Fitting a nanobody to a phosphopantetheine-binding protein

The surface to be covered is a patch of greasy side chains on the target's helices, with charged residues close by. The target is a phosphopantetheine-binding protein from Actinomycetes, and the binder is a nanobody, a single antibody domain that reaches its partner mainly through three loops, CDR1, CDR2 and CDR3. The structures and the changes in binding described here are all computed predictions; none was observed in an experiment. Residues are numbered sequentially along each chain.

Target sequence: MDESKKVQTMESSPRSHSADLDFSGSADVLELVRSVWRDVLDFEPDDDIGFFDSGGDSHLLFVLVDRLSKASGQKLKTIEVLKADTVSGQADLLIRLRQAQPENSTDDS
Starting nanobody: QVQLVESGGGLVQPGGRLRLSCAASGFISSIKIMQWYRQSPGTERELVAAIFFRPDLTDYGDSVKGRFTISRDNAKTTVYLEMNSLKPEDTATYYCSAFIGGRDYWGRGTQVTVSS

In silico complex, binder last:
Amino acid sequence: MDESKKVQTMESSPRSHSADLDFSGSADVLELVRSVWRDVLDFEPDDDIGFFDSGGDSHLLFVLVDRLSKASGQKLKTIEVLKADTVSGQADLLIRLRQAQPENSTDDS
Amino acid sequence: QVQLVESGGGLVQPGGRLRLSCAASGFISSIKIMQWYRQSPGTERELVAAIFFRPDLTDYGDSVKGRFTISRDNAKTTVYLEMNSLKPEDTATYYCSAFIGGRDYWGRGTQVTVSS
């Protein structure tokens, strides 16, 4: 009972398949984004409600973009963050950007 | 459901100026972001400028900062790109884009050629 919310989230399931499969990369990124939003907004965000509908403003957006960039190691553009305006959308954005950066993880040249 | 029409492209000498316009029509009340992108032959498409409906914010590509200005009219149905101090490197097809419902909608593009 004490873990019902956490057990039903992906990060508490040990490398599940289907719903509890190996989402370690995706679940790690989702929790990273969620934690940044929590710090910026000072409350637990809903993964699917937009930043400005969650109480964000233009000043906090500046902070969000900066902190997401630092936490992810990505140089995020404000337009990318605004297009992916939810926690879930920004997690997906970060995953896509990692996959598009061969210089970070490959000997490609 | 959204149609974007660019205009204002043309041939101009280095150091010159142009103003591009993008008229949006159709289901425009849900537009959150309007943008200008450009693409030269043999290159990837790159962001030039973006304007956000909320917050009221603009963003620019590094190569055009201080030379280009994006703006919109009061009805927010037309977006402009003021292009000053044009360089040969600015030669490209310029595309207007609107972001609606998680998707980008594109205009057909207008050609800008900067040549002596």
């Amino acid at each position: 009972m004490d873990e019902s919310k956490k057990v039903q989230t992906m990060e508490s399931s040990p490398r599940s398949h289907s719903a509890d499969l190996d989402f370690s990369g995706s679940a790690d990124v989702l929790e990273l984004v969620r934690s940044v939003w929590r710090d910026v907004l000072d409350f637990e965000p809903d993964d699917d409600i937009g930043f400005f509908d969650s109480g964000g403003d233009s000043h906090l957006l500046f902070v969000l973009v900066d902190r997401l960039s630092k936490a992810s190691g990505q140089k995020l553009k404000t337009i990318e963050v605004l297009k992916a305006d939810t926690v879930s959308g920004q997690a997906d954005l970060l995953i896509r950007l990692r996959q598009a950066q061969p210089e970070n993880s490959t000997d490609d040249s | 459901q959204v149609q974007l029409v660019e205009s204002g492209g043309g041939l101009v000498q280095p150091g010159g100026r142009l103003r591009l316009s993008c008229a949006a029509s159709g289901f425009i009340s849900s537009i959150k972001i309007m943008q200008w992108y450009r693409q030269s032959p043999g290159t990837e498409r790159e962001l030039v400028a973006a304007i956000f409906f909320r917050p009221d914010l603009t963003d620019y590509g590094d190569s055009v900062k201080g030379r280009f200005t994006i703006s919109r009219d009061n009805a927010k149905t037309t977006v402009y790109l003021e292009m000053n101090s044009l360089k040969p490197e600015d030669t490209a097809t310029y595309y207007c884009s609107a972001f609606i419902g998680g998707r980008d909608y594109w205009g057909r593009g207008t050609q800008v050629t900067v040549s002596s």

In the starting model, the binder's Ile33 (CDR1) lies against the target's Ile79, Leu82 and Lys83. Ala50 and Phe52 (CDR2) cover Ile79 and Leu82, and Pro55 rests on the target's Phe52. Charges pair up around them: the binder's Lys32 with Asp85, Arg54 with Asp53, and Asp104 (CDR3) with Lys83. Gln35 hydrogen-bonds to Lys83, and Phe99 (CDR3) packs on the same lysine. This design is the first running best, and each round mutates the running best of the moment.

What happens with leucine in place of the binder's Phe52 and glutamate in place of Asp104? Phe52 covers Leu82 of the target, and Asp104 holds Lys83 by a salt bridge.

Result: the double mutant scores far below the running best, which stays. The model settles on no reliable pose, so the new contacts are unknown. Leucine is smaller than phenylalanine and has no ring, which may matter, but the mutations were not separated.

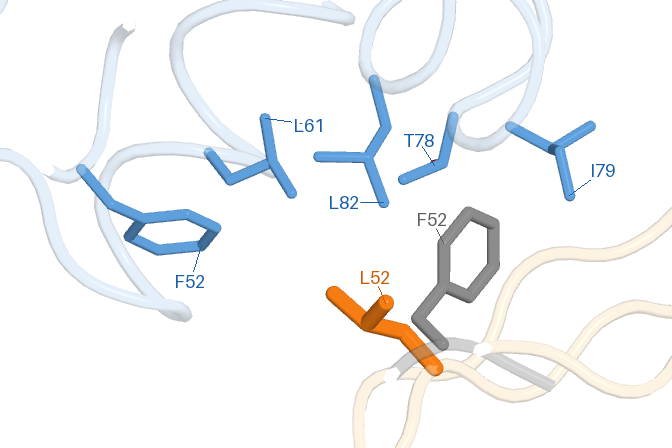
Leucine in place of the binder's Phe52, with the old side chain gray, the new one orange and target residues, including Phe52, Ile79 and Leu82, blue. Only one of the repeated predictions is pictured each time, with dashes for its possible hydrogen bonds; the text follows the consensus of the predictions, so the two can differ.

Can the ring at position 52 carry a hydroxyl? This round puts tyrosine in place of Phe52 and proline in place of Arg54, the CDR2 residue paired with the target's Asp53.

Result: predicted affinity is about level with the running best, which is kept. Tyr52 covers the target's Phe52 as well as Leu82, and the binder's Leu57 now reaches Phe62. Pro54 has no lasting contact. The added packing may offset the lost salt bridge.

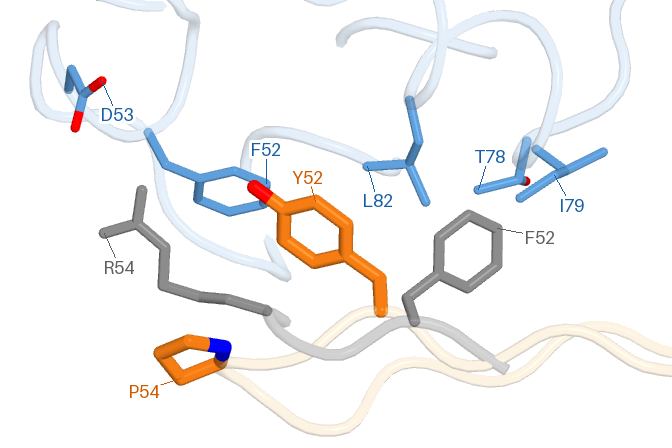
Tyrosine in place of Phe52 and proline in place of Arg54 on the binder, near the target's Phe52, Asp53, Ile79 and Leu82.

What if position 52 becomes acidic? The mutations are glutamate in place of Phe52, alanine in place of Arg54 and isoleucine in place of Leu57, a CDR2 residue that only grazes the target's Leu61.

Result: in silico, this variant neither outperforms nor underperforms the running best, which remains. Glu52 still lies along Leu82, while Ile57 packs on Phe52, Ser58, Leu61 and Leu82. The binder's Asp59 gains contact with Thr78 and hydrogen bonds to the backbone of Thr78 and Ile79, but Leu47, in the framework, lets go of Ile79. Gains and losses may roughly cancel.

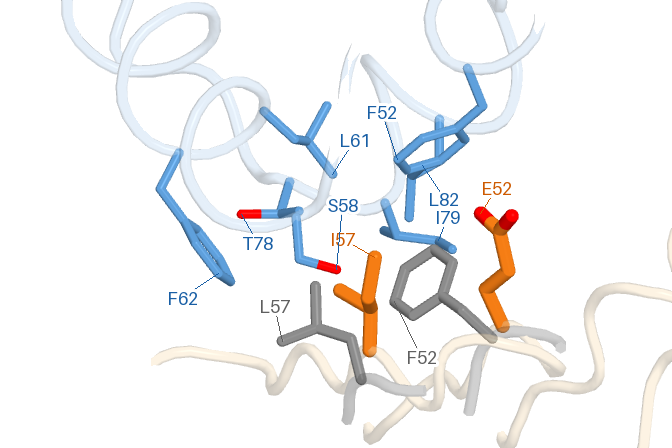
Isoleucine in place of Leu57 and glutamate in place of Phe52 on the binder, with the target's Phe52, Leu61, Phe62 and Leu82 among the residues drawn.

Does a shorter acid do the same job? Here aspartate takes the place of Phe52, which covers Leu82, and leucine the place of Phe99, which packs on Lys83.

Result: predicted binding is far weaker, and the running best is unchanged. No pose is dependable enough to read contacts from. Both mutations remove an aromatic ring from the interface, a plausible cause, though their shares cannot be told apart.

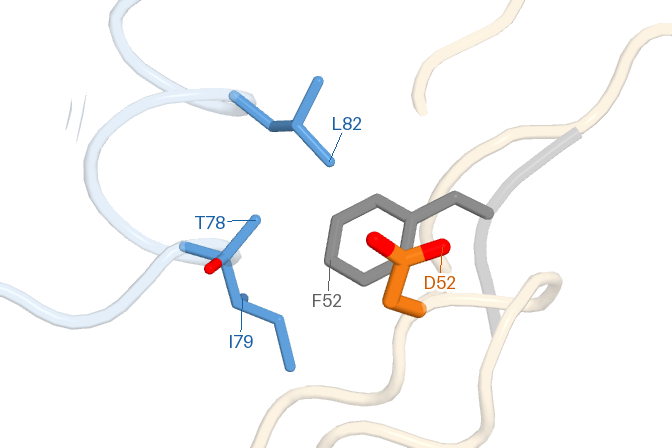
Aspartate in place of the binder's Phe52, beside the target's Thr78, Ile79 and Leu82.

How does the interface take methionine in place of Leu57, aspartate in place of Phe99 and tyrosine in place of Asp104? Leu57 grazes Leu61; Phe99 and Asp104 both engage Lys83, one by packing and the other by charge.

Result: the triple mutant is a poorer predicted binder, and the running best stands. Its pose is too uncertain to describe. Moving the negative charge from position 104 to 99 apparently does not make up for the lost ring, although methionine may also play a part.

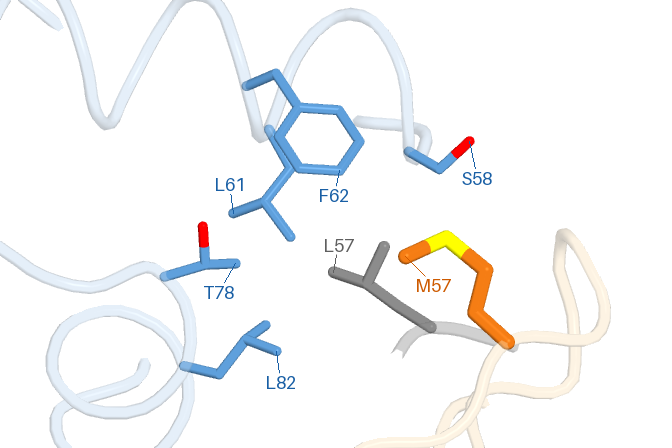
Methionine in place of the binder's Leu57, near the target's Ser58, Leu61, Phe62 and Leu82.

Would a positive charge help at position 57? This round has lysine in place of Leu57, together with leucine in place of Phe52, the residue that covers Leu82.

Result: the pair underperforms the running best by a wide margin in silico, so nothing is carried forward. Again the modelled pose cannot be trusted. Lysine's charge is probably a poor match for greasy neighbors such as Leu61, but leucine at position 52 is an equally open suspect.

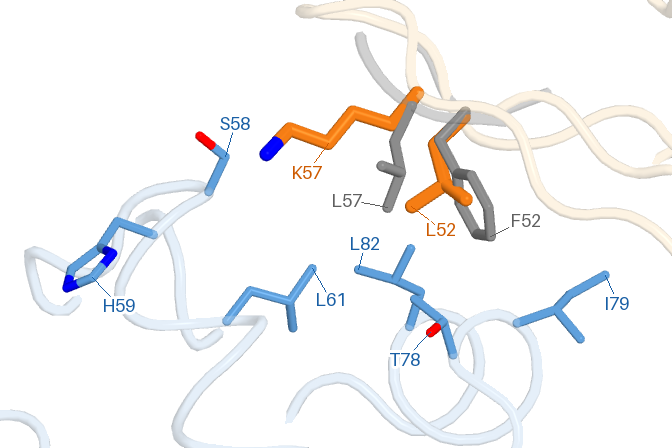
Leucine in place of Phe52 and lysine in place of Leu57, laid onto the earlier design's pose near the target's Leu61, Ile79 and Leu82.

Is there room for more bulk in CDR2? Methionine replaces Ala50, which sits on Ile79, and phenylalanine replaces Arg54, the partner of Asp53. In CDR3, aspartate replaces Phe99, which packs on Lys83.

Result: predicted affinity falls a long way, and the running best holds its place. The prediction gives no firm pose. Methionine is much larger than alanine and may crowd the contact with Ile79, but any of the mutations could be responsible.

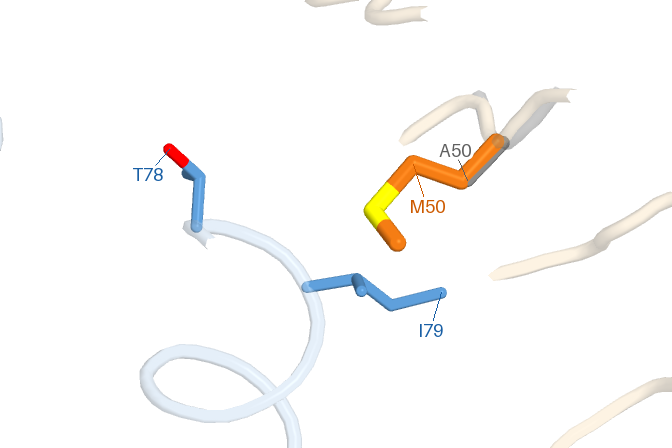
Methionine in place of the binder's Ala50, laid onto the earlier design's pose beside the target's Thr78 and Ile79.

What do leucine in place of Ser30, arginine in place of Pro55 and isoleucine in place of Leu57 do together? Ser30, in CDR1, has no steady contact with the target. Pro55 rests on the target's Phe52, and Leu57 grazes Leu61.

Result: this variant outperforms the running best in silico and replaces it. Arg55 keeps the contact with Phe52, and Ile57 now packs on Phe52 and Leu82. Leu30 still touches nothing steadily. The fuller greasy contact at position 57 may contribute, but the mutations were not tested singly.

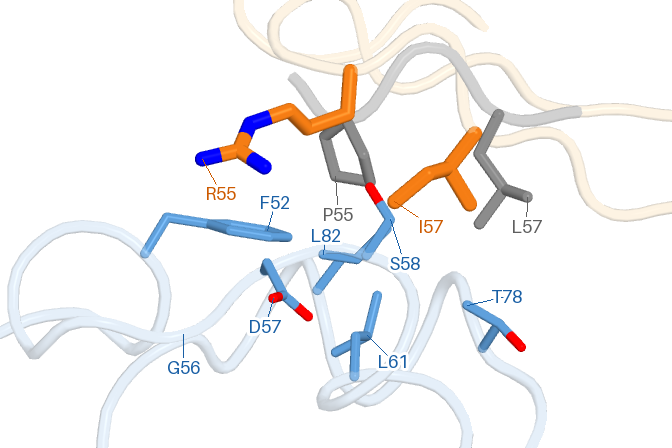
Isoleucine in place of Leu57 and arginine in place of Pro55 on the binder, with the target's Phe52, Ser58, Leu61 and Leu82 among the residues drawn.

How much rests on Asp59? In the new running best, this CDR2 residue packs on Thr78 and hydrogen-bonds to the backbone of Thr78 and Ile79. Proline replaces it, while valine replaces Ile33, which covers Ile79, Leu82 and Lys83.

Result: the variant scores far below the running best and is dropped. Its contacts cannot be read with confidence. Proline has no acid group to make Asp59's hydrogen bonds, which probably hurts; valine, slightly smaller than isoleucine, may add to the loss.

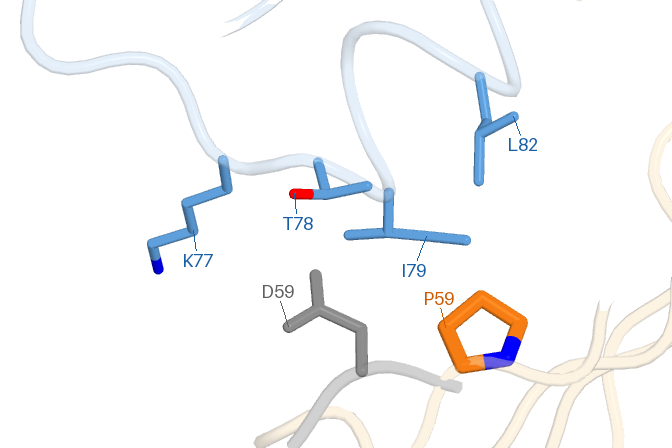
Proline in place of the binder's Asp59, near the target's Lys77, Thr78, Ile79 and Leu82.

Could larger, more polar side chains serve at the center? Tyrosine takes the place of Ile33, with its contacts to Ile79, Leu82 and Lys83, and arginine the place of the binder's Phe52, which packs on the target's Phe52 and Leu82.

Result: predicted binding is much weaker, and the running best survives. No clear pose emerges. Arginine brings a positive charge into an area that includes Lys83, so repulsion is possible, but tyrosine's share is unknown.

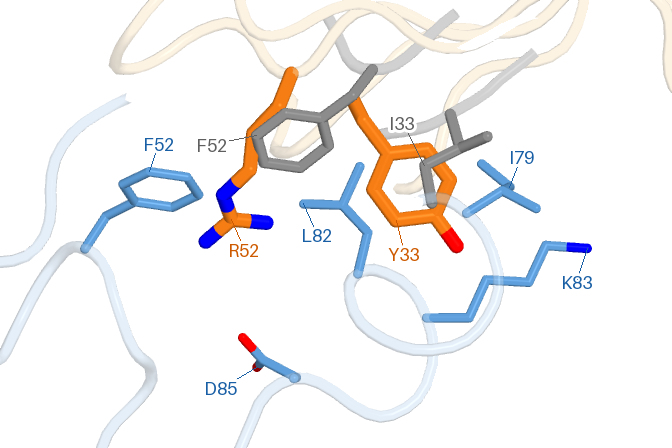
Arginine in place of Phe52 and tyrosine in place of Ile33 on the binder, near the target's Phe52, Ile79, Leu82, Lys83 and Asp85.

What does glutamate do at position 52 in the current background? It replaces Phe52, which touches the target's Phe52 and Leu82, and threonine replaces Ile28, a CDR1 residue with no steady target contact.

Result: the double mutant is a better predicted binder and becomes the running best. Glu52 keeps the contact with Leu82 but gives up the one with Phe52; Thr28 still touches nothing steadily. Glutamate's carbon chain may cover the leucine while its charged end stays in water, though threonine could also contribute.

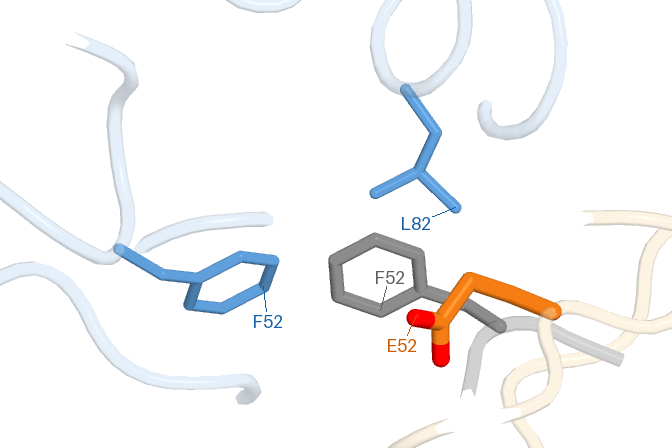
Glutamate in place of the binder's Phe52, near the target's Phe52 and Leu82.

Can a pair of tyrosines strengthen CDR2? They replace Ile57, which now packs on Ser58, Leu61, Phe62 and Leu82, and Asp59, which packs on Lys77, Thr78 and Ile79 and hydrogen-bonds to the backbone of the last two.

Result: far from rising, predicted affinity drops steeply, and the running best is retained. Tyr57 only brushes Phe52, and Tyr59 finds no stable partner. Ile33 and Ala50 both lose Ile79, although Arg55 gains a hydrogen bond to the backbone of Phe52. The loss of Asp59's negative charge near Lys77 is a likely factor.

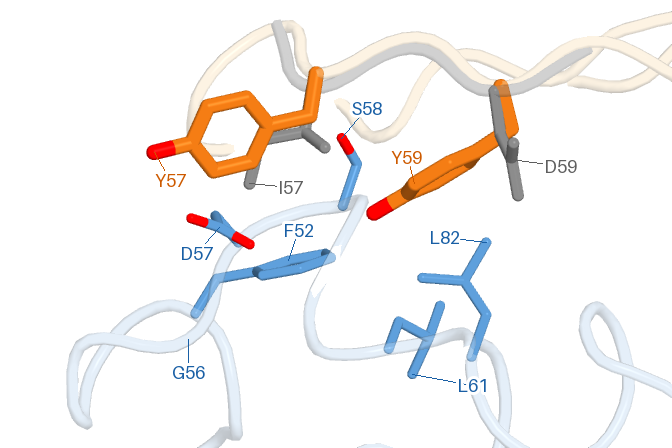
Tyrosines in place of Ile57 and Asp59, with the old binder laid onto the new pose, near the target's Phe52, Ser58, Leu61 and Leu82.

What if position 59 takes tryptophan instead? Tyrosine again replaces Ile57 and tryptophan replaces Asp59, both with the contacts just described, while aspartate replaces Phe99, which packs on Lys83.

Result: the variant is a far poorer predicted binder than the running best, which stays in place. Tyr57 does pack on Leu61, Phe62, Thr78 and Leu82, and Trp59 covers Ile79. Arg55 again hydrogen-bonds to the backbone of Phe52, but Asp99 has only a faint contact with Lys83. Greasy contact from tryptophan probably cannot replace the acid of Asp59.

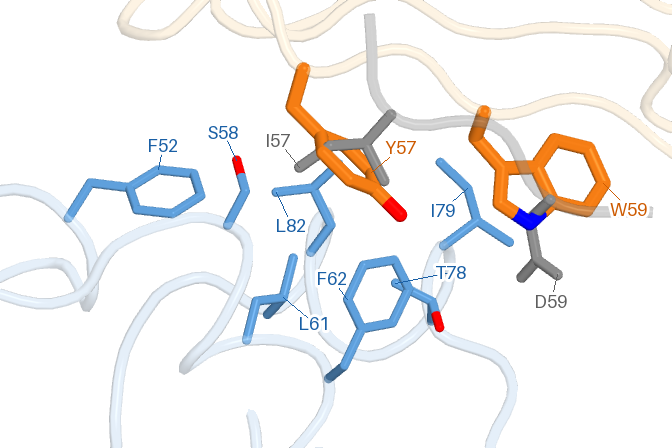
Tyrosine in place of Ile57 and tryptophan in place of Asp59, with the target's Leu61, Phe62, Thr78 and Ile79 among the residues drawn.

Is Arg55 better swapped for something greasy? Isoleucine replaces it where it packs on the target's Phe52, and threonine replaces Ala50, which sits on Ile79.

Result: in silico, the pair falls far short of the running best, which is kept. Thr50 still touches Ile79, and Ile55 packs on Phe52 and Ser58. But the whole pose shifts: Arg54 pairs with Asp85, while Asp59 loses Thr78 and its backbone hydrogen bonds. That loss of polar contact may outweigh the new packing.

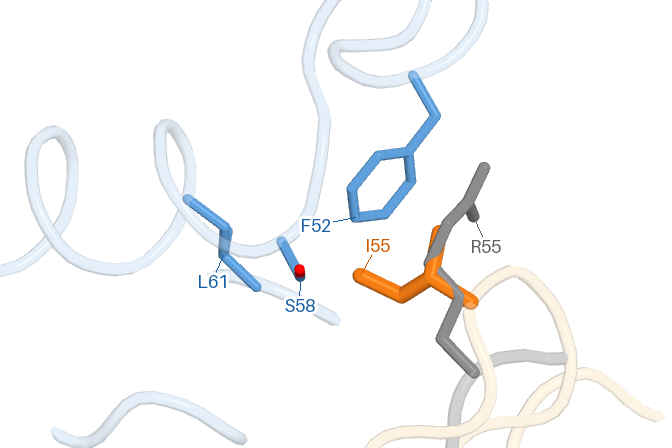
Isoleucine in place of the binder's Arg55, near the target's Phe52, Ser58 and Leu61.

Does isoleucine at position 55 fare differently with another partner? It again replaces Arg55, on the target's Phe52, and proline replaces Asp104, which forms a salt bridge with Lys83.

Result: the predicted score is once more far lower, and the running best does not change. Ile55 packs on Ser58 rather than Phe52, and Pro104 has no steady contact. Tyr37 gains a hydrogen bond to Lys83. Proline carries no charge to pair with that lysine, a probable part of the loss.

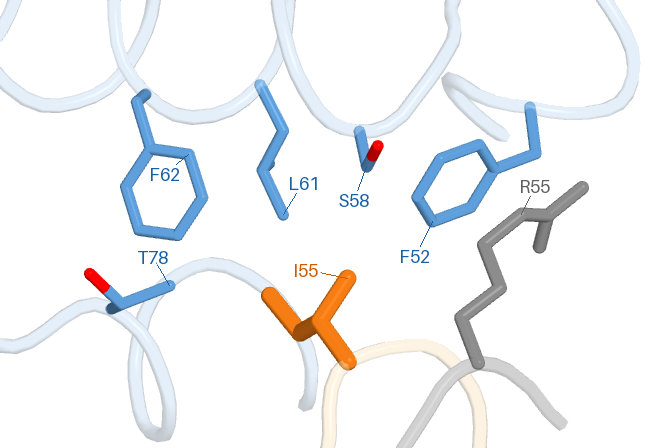
Isoleucine in place of the binder's Arg55, near the target's Phe52, Ser58, Leu61, Phe62 and Thr78.

What can residues that touch nothing still change? Leucine replaces Phe53 and alanine replaces Arg54, both in CDR2 and both without steady target contact in the running best.

Result: predicted binding is stronger, and this variant becomes the running best. Neither new side chain makes a steady contact either, so the contacts do not explain the gain.

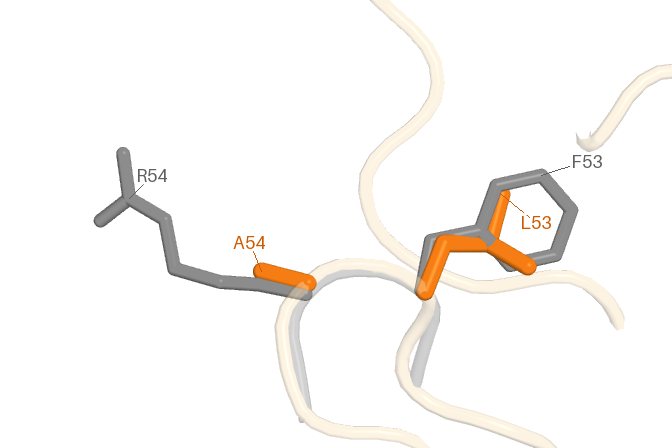
Alanine in place of Arg54 and leucine in place of Phe53 on the binder, with no target residue close enough to be drawn.

This last variant is the overall best, and its predicted binding is far stronger than the starting design's. It differs from the start by Thr28, Leu30, Glu52, Leu53, Ala54, Arg55 and Ile57.

Final nanobody: QVQLVESGGGLVQPGGRLRLSCAASGFTSLIKIMQWYRQSPGTERELVAAIELARDITDYGDSVKGRFTISRDNAKTTVYLEMNSLKPEDTATYYCSAFIGGRDYWGRGTQVTVSS

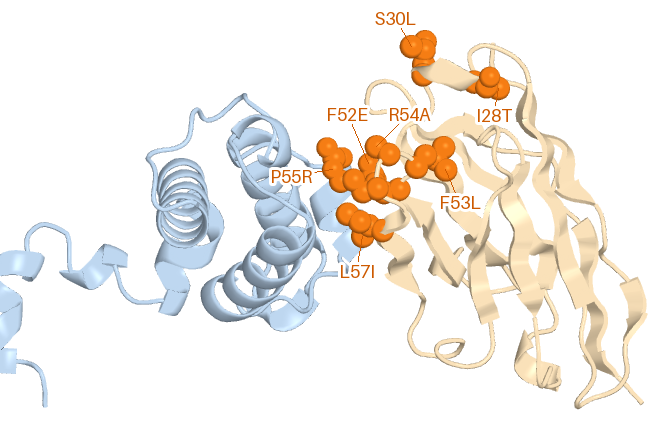
The whole final complex, with the target pale blue, the binder pale orange and the side chains that differ from the start shown as orange spheres.

What, then, does this target want from a binder? The predictions favor a compact greasy center: Ile33 over Ile79, Leu82 and Lys83, small Ala50 on Ile79, and Ile57 against Ser58, Leu61 and Leu82. Every replacement tried for Ile33 or Ala50 came in a losing combination, as did methionine, lysine and tyrosine at position 57.

Around that center, they favor acids facing the target's lysines. Asp59 meets Lys77 and hydrogen-bonds to the backbone of Thr78 and Ile79, Asp62 pairs with Lys75 and Lys77, and Asp104 pairs with Lys83. Proline, tyrosine and tryptophan at position 59 all appeared in variants that lost heavily, and no replacement for Asp104 was in a winner. Phe99 seems best left as an aromatic ring on Lys83, since both leucine and aspartate there came with losses.

Position 52 accepts glutamate on Leu82, and tyrosine held level, while leucine, aspartate and arginine went with large losses. At position 55, arginine on the target's Phe52 looks preferable to isoleucine. Most mutations were tested in company, so these are leanings, not proofs. The safest reading is to keep the greasy center and its ring of acids, and to avoid extra bulk at position 50, a positive charge at position 52 or 57, and the loss of the acid at position 59.